Designing an antibody against a thiamine-binding protein domain-containing protein

The target is a thiamine-binding protein domain-containing protein from the PVC group, possibly a single domain of it.

Target sequence (residues unprefixed below): MIIQAEVSFYPLRTEAVGIEVNRFLTSLRQSGLQVQTGSMSSRITGELAEVFAALTDAFSEVAVHSEGVLVVKASNACPPAGD

Starting antibody Fv (heavy chain H: and light chain L:, each numbered sequentially): VH: QVQLQESGPGLVKPSETLSLTCTVSGGSISRGAYYWGWIRQPPGKGLEWIGSINKRRNTKYNPSLKSRVTISVDTSKNQFSLKMNSMTAADTAVYYCARMEEWLNLDTDGPLGSTIDYWGQGTLVTVSS VL: QSALTQPPSVSGAPGQRVAISCTGSSANIGAGNYVHWYQQLPRTAPKLLIYGNSVRSSGVPDRFSGSQSGTSASLVITGLQPEDEADYFCQSYDSSLKADVFGTGTKVTVL

Predicted complex (target, then binder):
Amino acid sequence: MIIQAEVSFYPLRTEAVGIEVNRFLTSLRQSGLQVQTGSMSSRITGELAEVFAALTDAFSEVAVHSEGVLVVKASNACPPAGD
Amino acid sequence: QVQLQESGPGLVKPSETLSLTCTVSGGSISRGAYYWGWIRQPPGKGLEWIGSINKRRNTKYNPSLKSRVTISVDTSKNQFSLKMNSMTAADTAVYYCARMEEWLNLDTDGPLGSTIDYWGQGTLVTVSS
Amino acid sequence: QSALTQPPSVSGAPGQRVAISCTGSSANIGAGNYVHWYQQLPRTAPKLLIYGNSVRSSGVPDRFSGSQSGTSASLVITGLQPEDEADYFCQSYDSSLKADVFGTGTKVTVL
């Protein structure tokens, strides 16, 4: 099942906000999924399980270094499958 | 807590191939977005980055060494390895395996380098002449 | 020949402040690439001290601080202690060499 997810990560109680956002987004981009980064959020498209595995990995990596809030809006109402 | 341990021969003859393996414990190579790599330090001297690999087998090599270096990963054994061909006395060094975090320029996806957050204990490799 | 140059040694008495420079170029620190610092105690592996120019790694005392300006970076140790006697290396990515590079290393001696 293909989904789209809009995600935002907000580091808390750290002066290294830019570093932690970079860590999160870099991890997402290494997942092999299609990731588009906007000014306020990132959009990920892929199989449901793969998208959430990528988010789990990215959040787990930043959670070692800081507290944070991850906001995920996920939808299966994506564009129809091509072919 | 992640731990890294190098294994392999401590003595290599000139022109032969070095083969080292790093065993990871307390964490999994198949999880997260880390690179796993190799750094060396000639006795009494500085550090040189050799290269790294991630769980998807994407590799990065120091261009000065790339022609004779191969890094591989075996996620089922939680290990990664270094092969370095054509060893010379100049390659005598302590070899460290390492876990690395990559940094990217978010606008270009260009590299900003990596940070080594876990190091192995190191293994001395002497190239005899 | 090194892309990142450090003084070979610095020294200070206990309680004093020492600073270690890391001089780079427009291809590394000057390109906006992060600077990381490692402490290497005698006969041990290096340990991450500072990353992302100024962020202390977990467990690193606040008497260690890092900064970056222009093509150079600095590691400052305040309240110098005997256990700080070690070698210190900076690291950054070099865009022209297409590699992570380490500084020449600085031995800190506590008098």

All structures and effects here are computer predictions, and none has been confirmed by experiment.

Problem: In the light chain's first binding loop, CDR-L1, L:Tyr34 rests against the target's Ile19. What does the substitution L:p.Tyr34Trp do?

Solution: Predicted binding is about the same, so the starting design stays. The larger ring also reaches Asn22, and H:Tyr35 meets Gln30, but H:Leu106 loses its backbone hydrogen bond to Arg29. Either aromatic ring seems to cover Ile19 adequately.

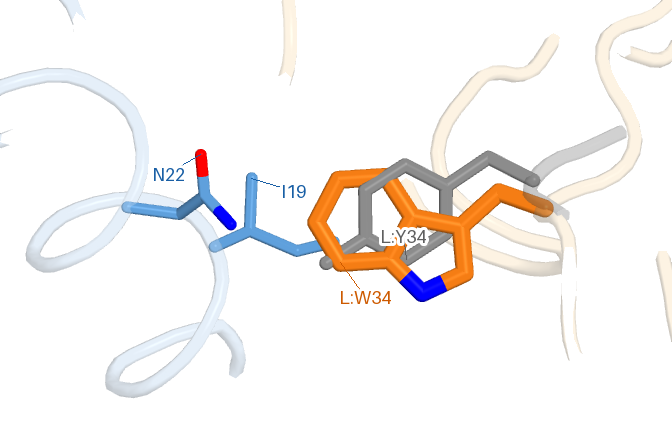
L:p.Tyr34Trp beside Ile19 and Asn22, with the old side chain gray, the new one orange and target residues blue. Throughout, dashed lines are the polar contacts of just the one model drawn; the description keeps to bonds found in a majority of the models.

Problem: H:Lys55 in CDR-H2 forms a salt bridge with Asp57. How does H:p.Lys55Tyr fare?

Solution: Predicted affinity hardly moves, and the substitution is not kept. The tyrosine finds no lasting partner, while H:Tyr34 gains a hydrogen bond to Glu61 and CDR-H3 adds contact with Arg29. The salt bridge appears dispensable.

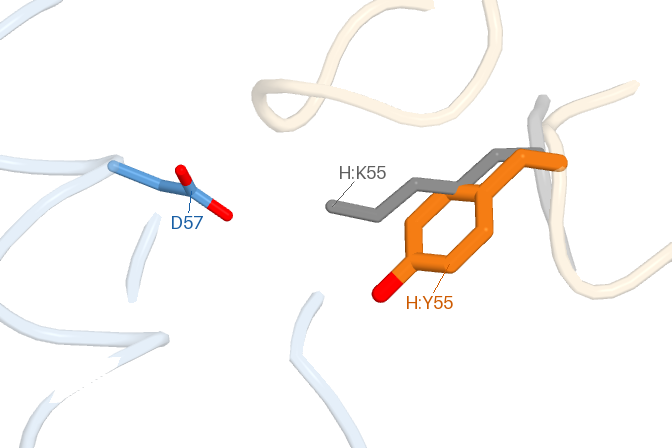
H:p.Lys55Tyr with Asp57.

Problem: H:Trp103 in CDR-H3 lies against Ile19, Asn22 and Arg23 on a target helix. What follows from H:p.Trp103Ile?

Solution: Predicted binding is weaker. Isoleucine holds only Ile19, and polar contacts shift nearby, with L:Tyr51 hydrogen-bonding to Glu20 instead of Arg23. This stretch of helix probably needs a broad, flat ring to cover it.

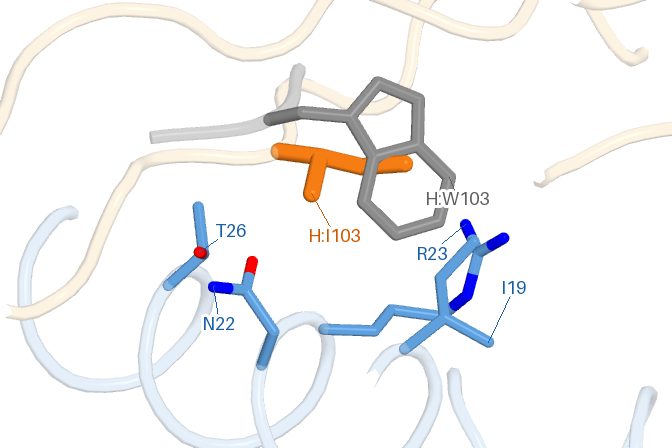
H:p.Trp103Ile with Ile19, Asn22, Arg23 and Thr26.

Problem: H:Lys55 pairs with Asp57, H:Asn105 grazes Arg29, and the framework residue L:Tyr51 touches Ile19 and hydrogen-bonds to Arg23. What about H:p.Lys55Ser + H:p.Asn105Pro + L:p.Tyr51His?

Solution: The predicted effect is strongly negative, and no reliable bound arrangement emerges. Proline may distort CDR-H3, or histidine may fail to fill the tyrosine's role, but this step cannot separate the causes.

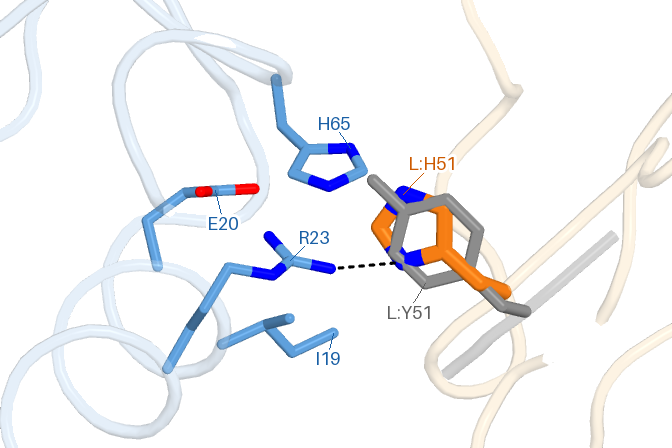
L:p.Tyr51His with Ile19, Glu20, Arg23 and His65.

Problem: L:Gly52 in CDR-L2 only brushes Ile19. How does L:p.Gly52Glu change things?

Solution: The design is predicted to bind far more weakly, and its position on the target becomes uncertain. A side chain here may crowd Ile19 or disturb a backbone shape that suits glycine.

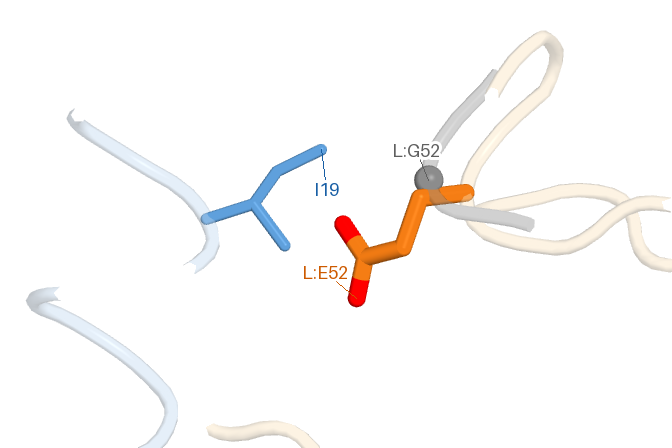
L:p.Gly52Glu with Ile19.

Problem: In CDR-H1, H:Arg31 pairs with Asp57 and H:Ala33 touches Ser27 and Gln30. H:Glu101 in CDR-H3 forms a salt bridge with Arg23, close to the like-charged Glu61. What comes of H:p.Arg31His + H:p.Ala33His + H:p.Glu101His?

Solution: Predicted affinity falls. H:His31 loses touch with the target, H:His33 keeps the alanine's contacts, and H:His101 lies against Arg23 and hydrogen-bonds to Glu61. Mostly neutral histidine is a poor salt-bridge partner, so losing the pairing with Arg23 is a plausible cause, though untested alone.

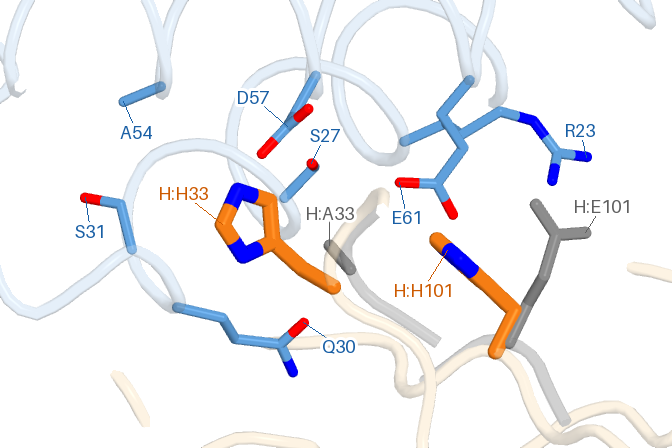
H:p.Ala33His + H:p.Glu101His with Arg23, Ser27, Gln30, Asp57 and Glu61.

Problem: H:Leu104 touches Thr26 and binds Asn22 through its backbone. H:Leu106 nestles against Asn22, Leu25 and Arg29, and L:Tyr34 covers Ile19. What is the effect of H:p.Leu104Gln + H:p.Leu106Asp + L:p.Tyr34Leu?

Solution: This is expected to be a much weaker binder, with no dependable placement on the target. Polar groups probably suit the leucines' sites poorly, although the lost light-chain ring may share the blame.

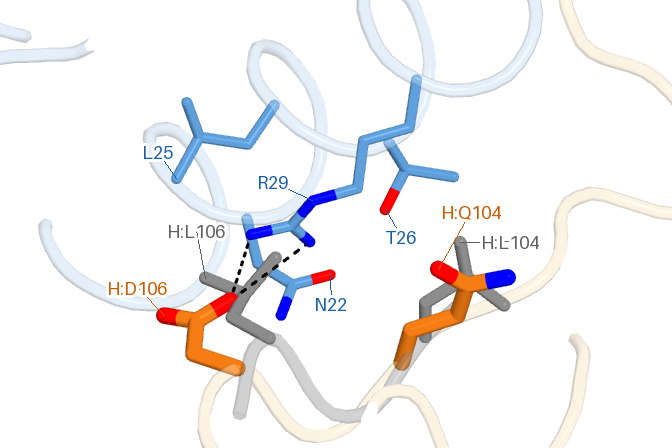
H:p.Leu104Gln + H:p.Leu106Asp with Asn22, Leu25, Thr26 and Arg29.

Problem: What happens to the contacts of H:Leu104 with Asn22 and Thr26 under H:p.Leu104Ile, and how does the design fare?

Solution: The predicted effect is neutral, so leucine stays. Isoleucine preserves both contacts and reaches Arg29, while H:Leu106 gives up its backbone bond to that arginine. A similarly sized nonpolar side chain seems to serve equally well.

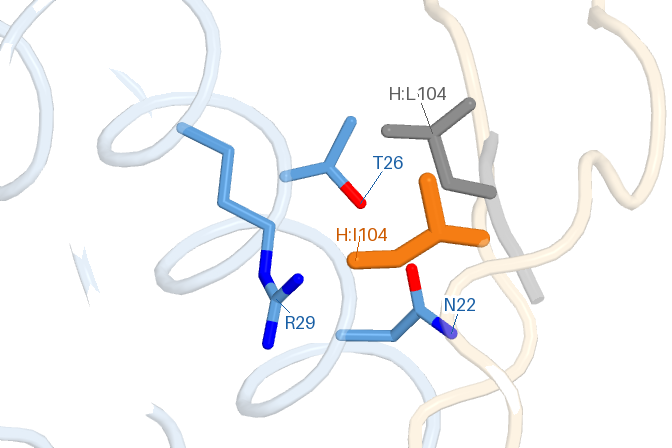
H:p.Leu104Ile with Asn22, Thr26 and Arg29.

Problem: H:Arg31 forms a salt bridge with Asp57. What does H:p.Arg31Lys bring?

Solution: Predicted binding is essentially unchanged, and arginine stays. Lysine keeps the charge but makes no persistent contact, which again suggests that pairing with Asp57 contributes little.

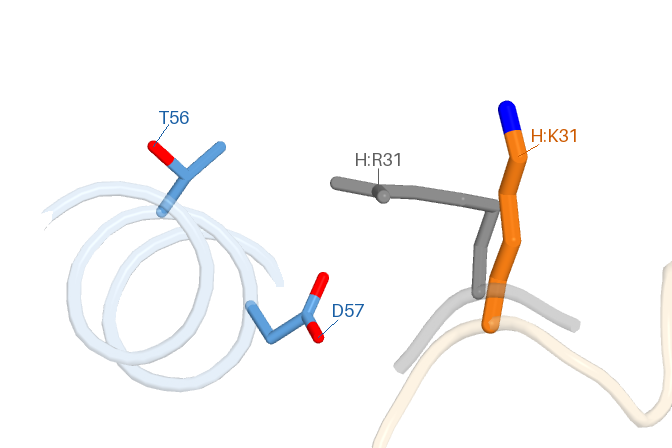
H:p.Arg31Lys with Thr56 and Asp57.

Problem: H:Ala33 touches Ser27 and Gln30, H:Tyr35 skims Gln30, and H:Asp109 in CDR-H3 forms a salt bridge with Arg29. Where does H:p.Ala33Thr + H:p.Tyr35Leu + H:p.Asp109Tyr lead?

Solution: Predicted affinity stays level, and the starting design remains the best design so far. H:Thr33 adds hydrogen bonds to Ser27 and Glu61, H:Leu35 loses contact, and H:Tyr109 leans on Arg29 and hydrogen-bonds to it. Gains and losses may cancel, but Arg29 apparently does not require an acidic partner.

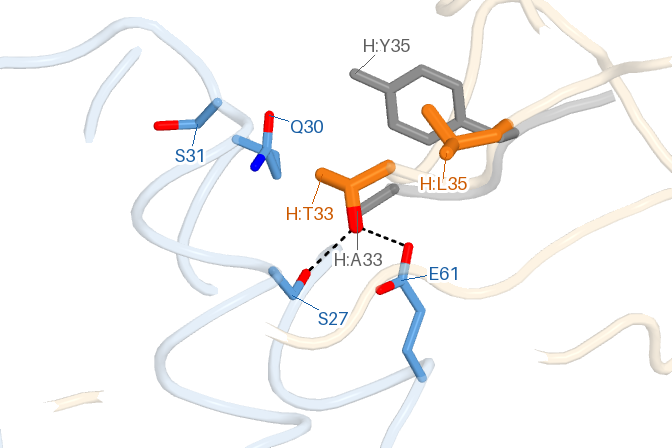
H:p.Ala33Thr + H:p.Tyr35Leu with Ser27, Gln30, Ser31 and Glu61.

Problem: H:Asp109 pairs with Arg29. How does H:p.Asp109Trp alone compare?

Solution: Predicted binding is stronger, making this the best design so far. Tryptophan spreads over Leu25, Arg29 and the loop residues Val35 and Thr37, and the backbone bond of H:Leu106 moves from Arg29 to Thr37. Burying this wider patch, beyond what the tyrosine touched, probably outweighs the lost salt bridge.

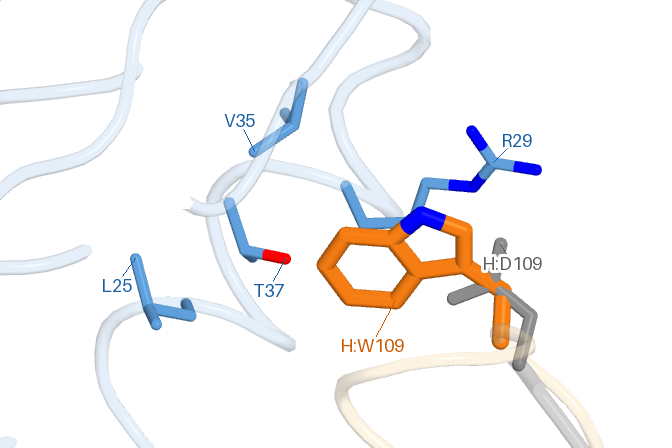
H:p.Asp109Trp with Leu25, Arg29, Val35 and Thr37.

Problem: With H:Trp109 in place, H:Gly32 grazes Asp57 and Glu61, H:Ala33 touches Ser27 and binds Glu61 through its backbone, and H:Glu102 hydrogen-bonds to Gln30. What results from H:p.Gly32Ala + H:p.Ala33Arg + H:p.Glu102Gln?

Solution: Predicted affinity rises, and all three substitutions carry forward. H:Arg33 lies along Thr26, Ser27 and Glu61 and hydrogen-bonds to Ser27 and Gln30, despite nearing the like-charged Arg23. H:Gln102 keeps the bond to Gln30, which H:Ala32 just brushes. H:Arg31 switches from Asp57 to Glu61, and H:Tyr34 hydrogen-bonds there too. This richer polar network may explain the gain, but no single substitution can be credited.

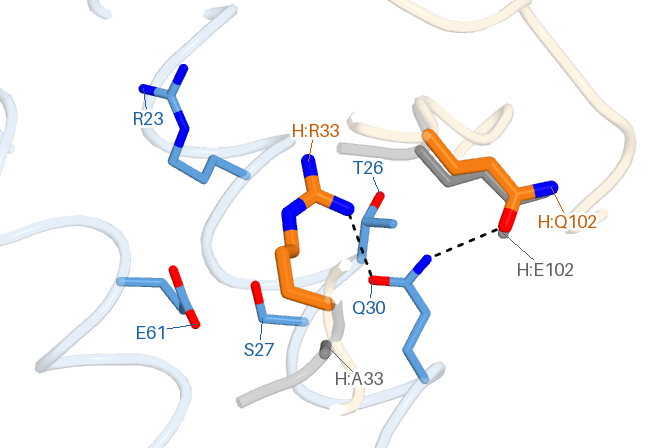
H:p.Ala33Arg + H:p.Glu102Gln with Arg23, Thr26, Ser27, Gln30 and Glu61.

Problem: H:Arg56 in CDR-H2 now hydrogen-bonds to the backbone of Gln30, H:Asp107 skims Thr37, and L:Tyr51 contacts Ile19 and Arg23. What does H:p.Arg56Phe + H:p.Asp107Trp + L:p.Tyr51Arg do?

Solution: Predicted binding is far weaker, and the complex cannot be modelled with confidence. Phenylalanine's side chain cannot make the hydrogen bond, and L:Arg51 might repel Arg23. Any of the three could be responsible.

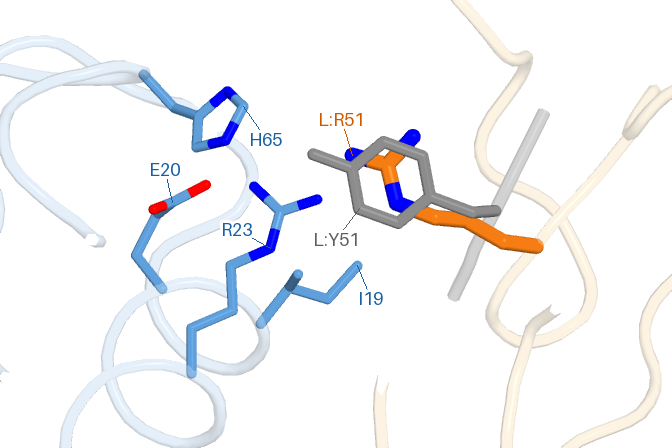
L:p.Tyr51Arg with Ile19, Glu20, Arg23 and His65.

Problem: H:Arg33 hydrogen-bonds to Ser27 and Gln30, H:Glu101 pairs with Arg23, and L:Gly52 sits beside Ile19. How does H:p.Arg33Gln + H:p.Glu101Arg + L:p.Gly52Thr turn out?

Solution: Predicted affinity falls sharply, leaving the binding geometry unresolved. Reversing the charge opposite Arg23 is a likely cost, but replacing L:Gly52 was damaging by itself earlier, and the change at H:Arg33 may contribute.

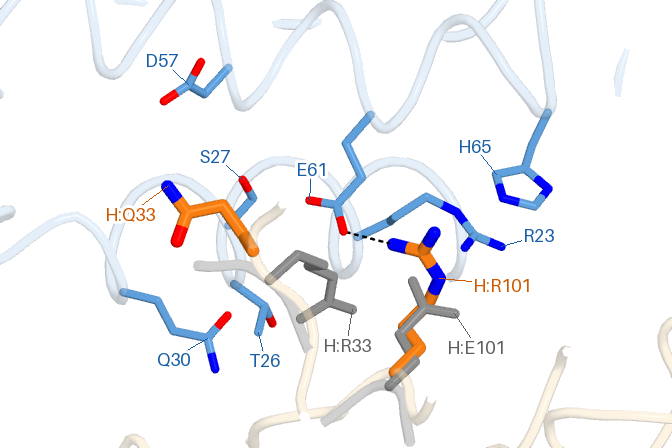
H:p.Arg33Gln + H:p.Glu101Arg with Arg23, Ser27, Gln30 and Glu61.

Problem: H:Gly110, next to H:Trp109, has no regular contact with the target. What is the effect of H:p.Gly110Glu?

Solution: The design is predicted to bind more tightly and becomes the best design so far. The glutamate also stays clear of the target, and H:Arg33 loses its contact with Thr26, so contacts do not explain the gain. Replacing a flexible glycine might steady CDR-H3.

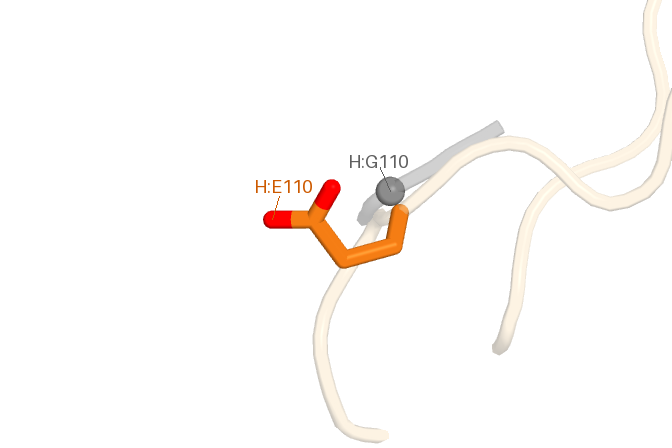
Close-up of H:p.Gly110Glu, with no target residue near enough to be drawn.

Problem: L:Gly52 still lightly touches Ile19. What follows from L:p.Gly52Lys?

Solution: The predicted effect is strongly negative. Lysine presses against Ile19, and although H:Arg33 gains a salt bridge to Glu61, it loses its hydrogen bonds to Gln30, while H:Tyr34 loses its bond to Glu61. Since both charges fare badly here, added bulk or lost backbone freedom is the likelier cause.

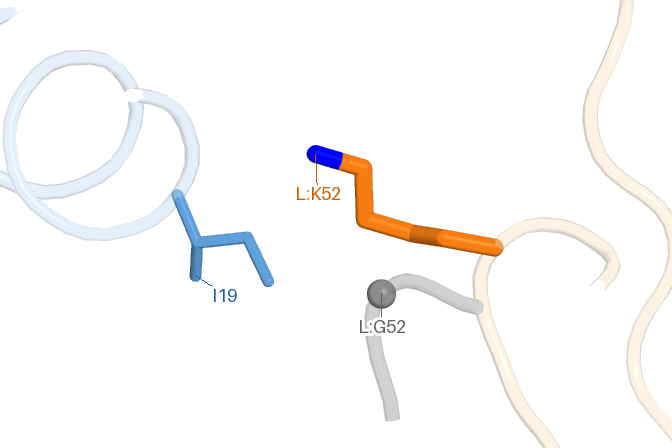
L:p.Gly52Lys with Ile19.

Problem: H:Arg33 hydrogen-bonds to Gln30, H:Arg56 now binds the backbone of Ser31, and L:Val55 in CDR-L2 rests on Ala16 and Ile19. What comes of H:p.Arg33Lys + H:p.Arg56Val + L:p.Val55Ala?

Solution: This is expected to be a far weaker binder. H:Lys33 forms a salt bridge with Glu61 but lets go of Ser27 and Gln30, H:Val56 loses contact, and L:Ala55 merely grazes Ala16. The combined losses probably outweigh the new charge pair.

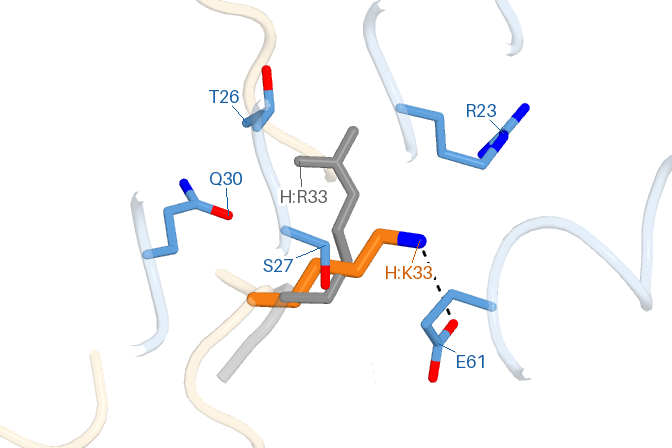
H:p.Arg33Lys with Arg23, Thr26, Ser27, Gln30 and Glu61.

The best design overall carries H:p.Gly32Ala + H:p.Ala33Arg + H:p.Glu102Gln + H:p.Asp109Trp + H:p.Gly110Glu. It is predicted to bind far more tightly than the starting design, with a confidently modelled interface.

Final sequence: VH: QVQLQESGPGLVKPSETLSLTCTVSGGSISRARYYWGWIRQPPGKGLEWIGSINKRRNTKYNPSLKSRVTISVDTSKNQFSLKMNSMTAADTAVYYCARMEQWLNLDTWEPLGSTIDYWGQGTLVTVSS VL: QSALTQPPSVSGAPGQRVAISCTGSSANIGAGNYVHWYQQLPRTAPKLLIYGNSVRSSGVPDRFSGSQSGTSASLVITGLQPEDEADYFCQSYDSSLKADVFGTGTKVTVL

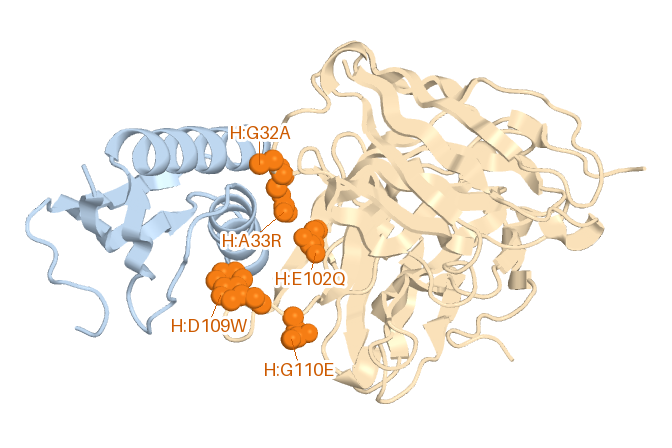
The whole final complex, with the target pale blue, the binder pale orange and side chains that differ from the start as orange spheres.

The predictions favor a binder that covers the target helix from Ile19 to Gln30 with aromatic and nonpolar side chains. H:Trp103 supplies a broad ring over Ile19, Asn22 and Arg23, leucine or isoleucine at H:104 meets Thr26, and H:Leu106 meets Leu25. Tryptophan at H:109, spanning Arg29, Val35 and Thr37, is preferred to an acid. Around Ile19, the favored arrangement has an aromatic at L:34 alongside L:Tyr51 and L:Val55, with glycine at L:52.

The favored polar contacts, inferred from combined substitutions, are an acid at H:101 facing Arg23, hydrogen bonds to Gln30 from H:Arg33 and H:Gln102, and H:Arg56 reaching the backbone of Ser31. H:Arg31 and H:Tyr34 engage Glu61, whereas salt bridges to Asp57 seem optional. Glutamate at H:110 helps without touching the target.

The predictions argue most directly against shrinking H:Trp103 or adding a side chain at L:52. Less certainly, they also disfavor polar replacements for H:Leu104 and H:Leu106, losing L:Tyr51 or H:Arg56, and removing the negative charge opposite Arg23.